The target was the flagellar assembly factor FliW.

Target sequence: MKIESPRFGTLVVEPSRIIEFPRGLVGLEDCKRFTLFHPEGDNPSYFILQSLDDAELAFHIADPAQFGFAHEITLSDEEAADLQLTDSDRDIANPVAHLVVVVMLSKDGPNQPVRANLNAPLIINLDTRRGLQHVFARLDYKVAPV

Starting minibinder sequence: SKEEEFQKYMNKLNKIEEKARKLKEMDEGERRRKRKELFMKLYELRMTIMYDRFMQGKLTFKQYEELFKKAMEVLAIIKR

All structures and the effects of all mutations were computed predictions, not measurements.

## Trial 1: E44K

The mutation E44K, in binder helix 2, scored above the starting design and became the parent. Glu44 had only grazed target Asn43, Pro44, Ser45 and Gln66, whereas Lys44 lay against Ser45 and hydrogen-bonded to it. The longer side chain probably reached this target loop more easily.

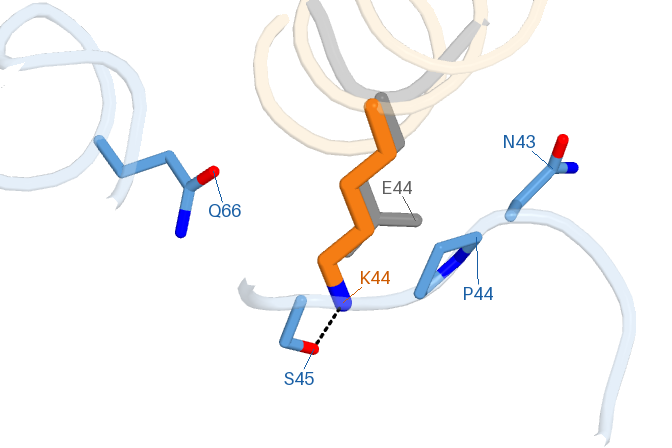
E44K beside target Asn43, Pro44, Ser45 and Gln66, with the old side chain in gray, the new one in orange and target residues in blue. These views use one predicted model apiece and draw its polar contacts as dashes; some don't hold up in repeat predictions, and the text doesn't count them.

## Trial 2: F54M

With F54M in helix 2, the binder was predicted to bind far worse than the parent. Phe54 had nestled among target Ile19, Ile124, Leu126 and Arg129. Methionine kept a backbone hydrogen bond to Arg129 but packed only against Ile124 and Leu126. New contacts from binder Tyr51 to target Arg17 and binder Met55 to target Ile19 did not compensate, suggesting that a flexible chain filled this largely hydrophobic site less well than the ring.

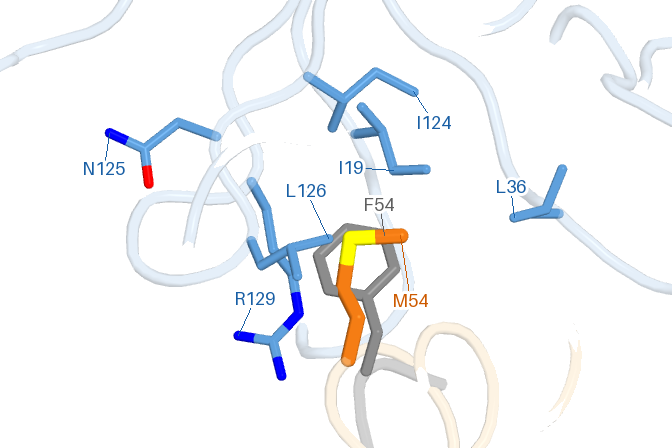
F54M among target Ile19, Leu36, Ile124, Leu126 and Arg129.

## Trial 3: Y64M

Y64M, in helix 3, scored far below the parent. Tyr64 had rested on target Ala97 and Leu126 and hydrogen-bonded to the Ala97 backbone. The variant could not be placed reliably on the target, so its contacts were unknown. Methionine lacks both the ring and the hydroxyl, and either loss could have mattered.

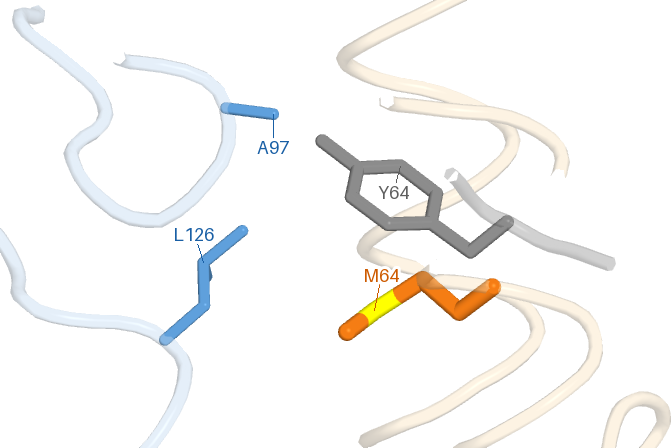
Y64M next to target Ala97 and Leu126.

## Trial 4: Y51D

The helix 2 mutation Y51D was expected to reduce affinity greatly. Tyr51 had packed against target Leu36, Phe37, His38 and Phe47, and no dependable binding arrangement emerged with aspartate. A short, charged side chain was probably ill suited to covering this mostly aromatic and nonpolar surface.

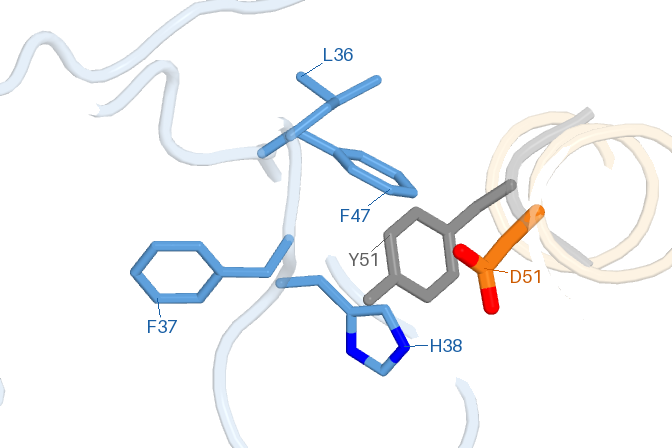
Y51D with target Leu36, Phe37, His38 and Phe47.

## Trial 5: R53Y

R53Y, in helix 2, was predicted to bind better and joined E44K in the parent. Arg53 had formed a salt bridge with target Asp127 and a hydrogen bond to the Leu126 backbone. Tyr53 gave up both and leaned on Leu126 instead. Covering the leucine may have been worth more than polar interactions that must compete with water.

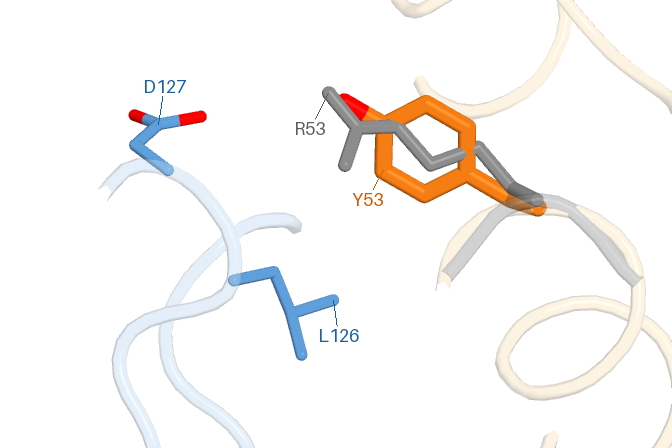
R53Y beside target Leu126 and Asp127.

## Trial 6: F68W

F68W, in helix 3, scored about level with the parent and was not kept. Tryptophan lay against target Pro95, Val96 and Ala97, just as phenylalanine had. This loop apparently had room for the larger ring but offered it no additional partner.

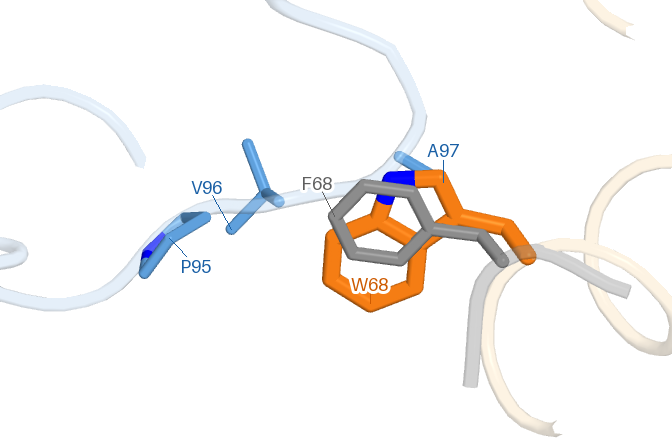
F68W against target Pro95, Val96 and Ala97.

## Trial 7: F54Y

Adding a hydroxyl through F54Y was expected to reduce affinity sharply. Tyr54 still packed against target Ile19, Leu126 and Arg129, and it gained packing and hydrogen bonds with Arg17. Binder Met50 also picked up target Leu36, and binder Met55 packed against Arg17. However, the contact with Ile124 and the backbone hydrogen bond to Arg129 disappeared. The hydroxyl may have drawn the ring out of the position that suited phenylalanine, at a cost the new contacts did not repay.

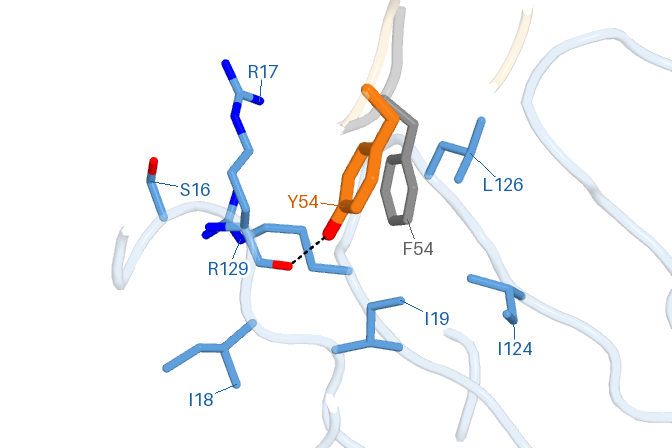
F54Y among target Arg17, Ile19, Ile124, Leu126 and Arg129.

## Trial 8: F54K

The F54K variant scored far below the parent. Its placement was too uncertain to assign contacts, but lysine would have brought a charge to where Phe54 met target Ile19, Ile124 and Leu126, close to the positive Arg129. Together with the methionine and tyrosine results, this pointed to a preference for a wholly nonpolar ring.

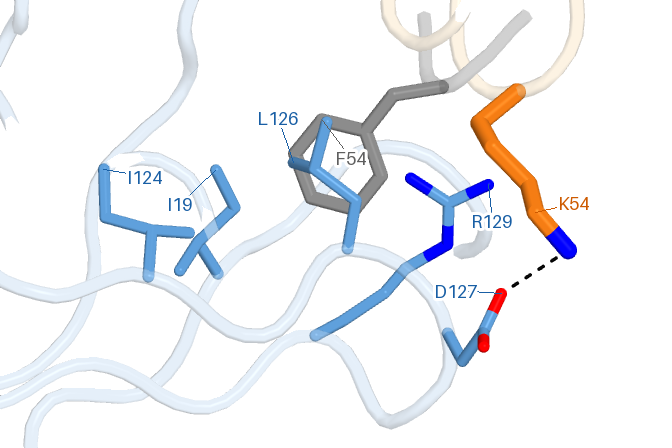
F54K with target Ile19, Ile124, Leu126, Asp127 and Arg129.

## Trial 9: Y51K

With Y51K, the binder was predicted to bind much worse. The tyrosine ring that had covered target Leu36, Phe37, His38 and Phe47 was gone, and the modelled complex was unreliable. Because aspartate had also fared badly here, loss of aromatic packing was a likelier cause than the sign of the charge.

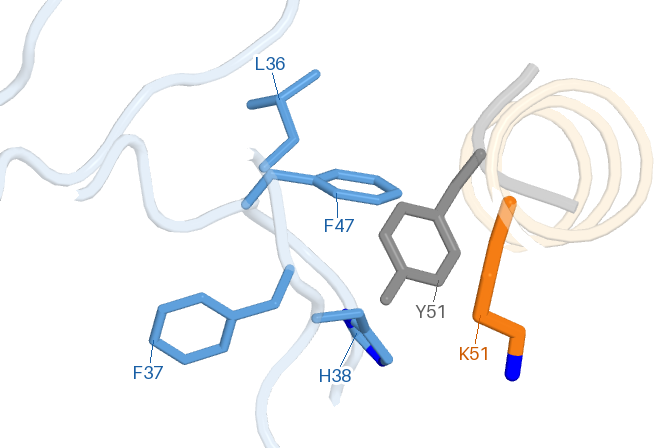
Y51K beside target Leu36, Phe37, His38 and Phe47.

## Trial 10: F61K

F61K, in helix 3, was expected to enhance affinity and was carried forward with E44K and R53Y. Phe61 had made only glancing contact with target His98 and Asp127, while Lys61 formed a salt bridge with Asp127. That aspartate had lost its earlier partner through R53Y. The gain plausibly came from exchanging an underused ring for a complementary charge.

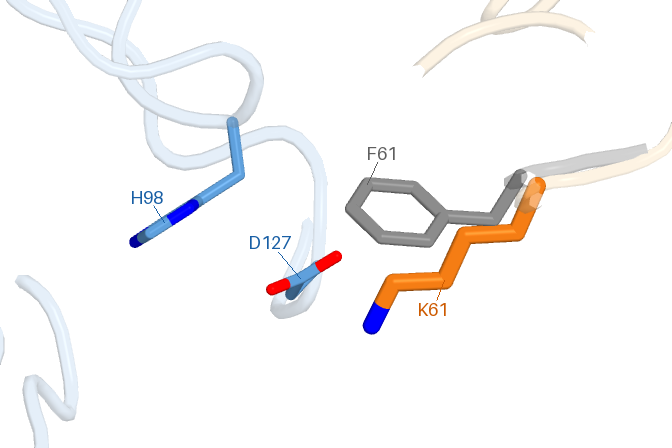
F61K near target His98 and Asp127.

## Trial 11: Y64M

Y64M was repeated on the parent that now included Tyr53 and Lys61, and it scored far below that parent. Met64 merely brushed target Ala97, without the tyrosine's hydrogen bond to that residue's backbone or its packing against Leu126. Binder Met50 also lost target Val100, and binder Phe68 lost target Pro95 and Val96. Tyr64 therefore seemed to help seat its neighbours as well as making its own contacts.

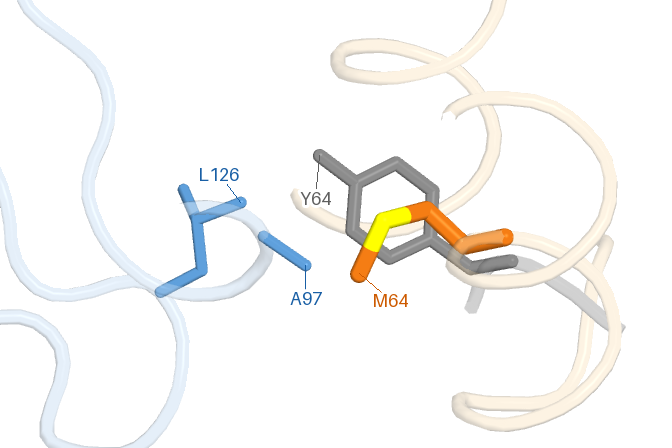
Y64M with target Ala97 and Leu126.

## Trial 12: M40T

M40T, in helix 2, left predicted binding essentially unchanged, and the parent was retained. Met40 had rested against target Gln66, whereas the shorter threonine made no consistent contact with the target. The interaction with Gln66 thus appeared to contribute little.

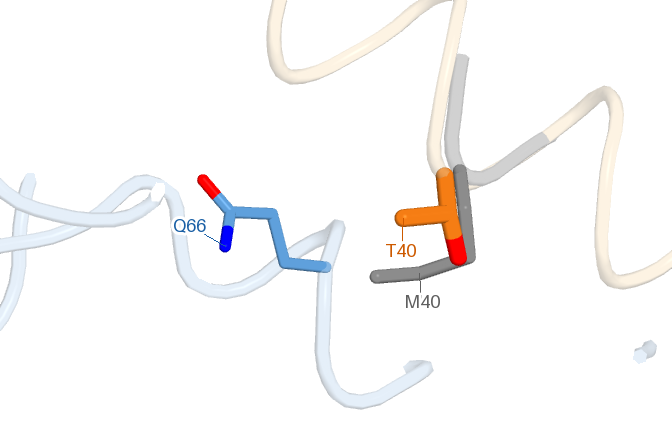
M40T near target Gln66.

## Trial 13: Y51K

Retested on the parent containing Lys61, Y51K was again predicted to bind far worse. Lys51 kept contact with target His38 and Phe47 but left Leu36 and Phe37, reaching Pro44 and hydrogen-bonding to the Asp42 backbone instead. Binder Met50, Phe54 and Met55 gained contacts with target Phe47, Leu36 and Phe37, respectively. Meanwhile, binder Lys44 lost target Ser45, and binder Arg46 lost its salt bridge to target Asp63. The rearranged interface apparently could not make up for the missing ring.

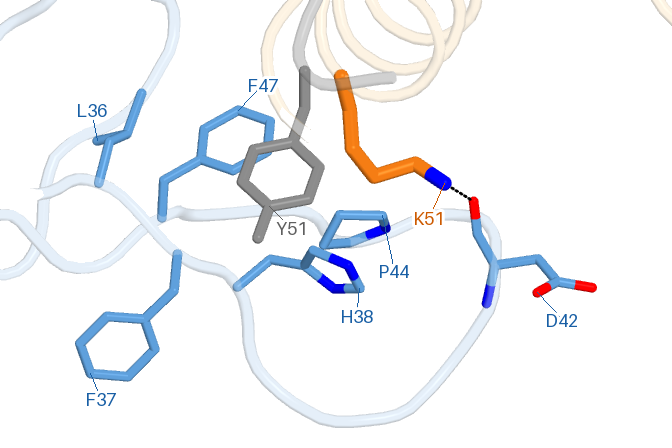
Y51K among target Leu36, Phe37, His38, Asp42, Pro44 and Phe47.

## Trial 14: Y43F

Y43F, in helix 2, scored on a par with the parent and was not adopted. Both rings packed against target Ala65, which suggested that the hydroxyl was dispensable at this position.

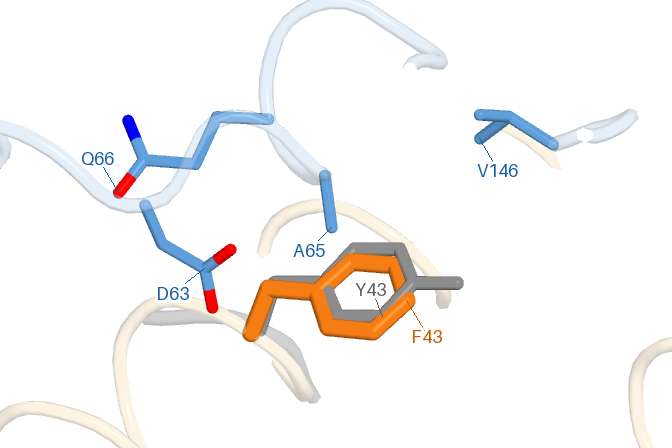
Y43F with target Asp63, Ala65, Gln66 and Val146.

## Trial 15: M47H

The helix 2 mutation M47H was expected to reduce affinity severely. Met47 had packed against target Phe47, Asp63 and Val102. Histidine retained Phe47 and Asp63, adding a hydrogen bond to the latter, but no longer reached Val102. Binder Lys44 also lost its hydrogen bond to target Ser45, and binder Tyr53 came away from target Leu126. A rigid polar ring probably fitted this mostly hydrophobic site less well than flexible methionine.

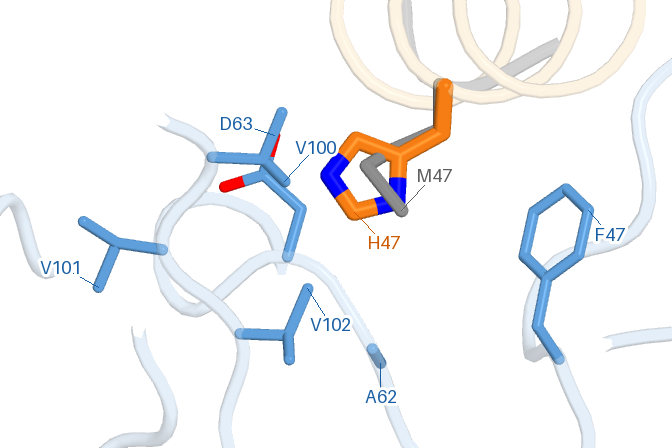
M47H among target Phe47, Asp63, Val100 and Val102.

## Trial 16: L45R

L45R, in helix 2, was predicted to bind about as well as the parent and was not carried forward. Leu45 had scarcely reached target Asn43. Arg45 packed against it, made a backbone hydrogen bond to it and formed a salt bridge with target Asp42. Binder Lys12 and Lys41 also gained polar contacts with Asp42 and Asn43, respectively. These added contacts did not explain the neutral result.

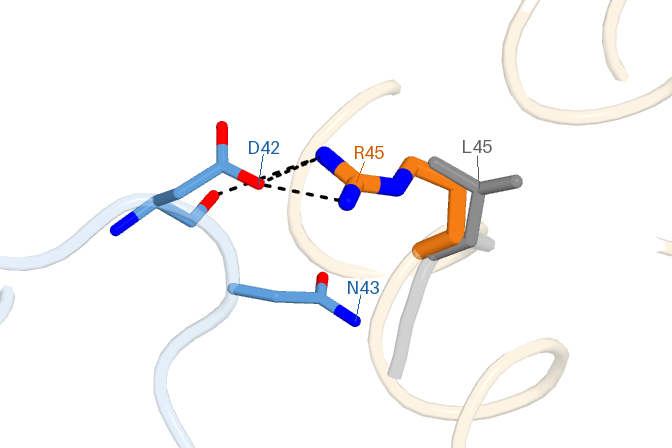
L45R beside target Asp42 and Asn43.

## Final design

The best design overall carried E44K+R53Y+F61K and scored far above the starting design.

Final sequence: SKEEEFQKYMNKLNKIEEKARKLKEMDEGERRRKRKELFMKLYKLRMTIMYDYFMQGKLTKKQYEELFKKAMEVLAIIKR

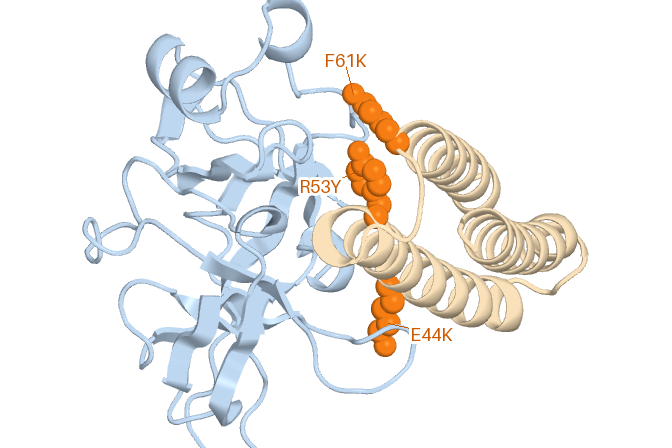
The final complex, with the target in pale blue, the binder in pale orange and the side chains changed by E44K+R53Y+F61K as orange spheres.

## What the predictions favored

The predictions favored a largely hydrophobic interface carried by binder positions 47, 51, 54 and 64. Position 47 suited a flexible nonpolar chain reaching target Phe47 and Val102, and position 51 an aromatic ring spanning target Leu36, Phe37, His38 and Phe47. At position 54, facing target Ile19, Ile124 and Leu126, phenylalanine was strongly preferred even to tyrosine. Position 64 suited tyrosine, which combined ring packing with a hydrogen bond to the target Ala97 backbone.

Around this core, the favored side chains matched nearby target loops, with binder Lys44 bonding to Ser45, Tyr53 covering Leu126 and Lys61 pairing with Asp127. Binder positions 40, 43, 45 and 68 each tolerated the one substitution tried, without benefit.

The changes to avoid were a charge at position 51 or 54, methionine in place of the ring at 54 or 64, a hydroxyl on the ring at 54 and histidine at 47. New hydrogen bonds did not rescue predicted affinity when they came at the expense of core packing.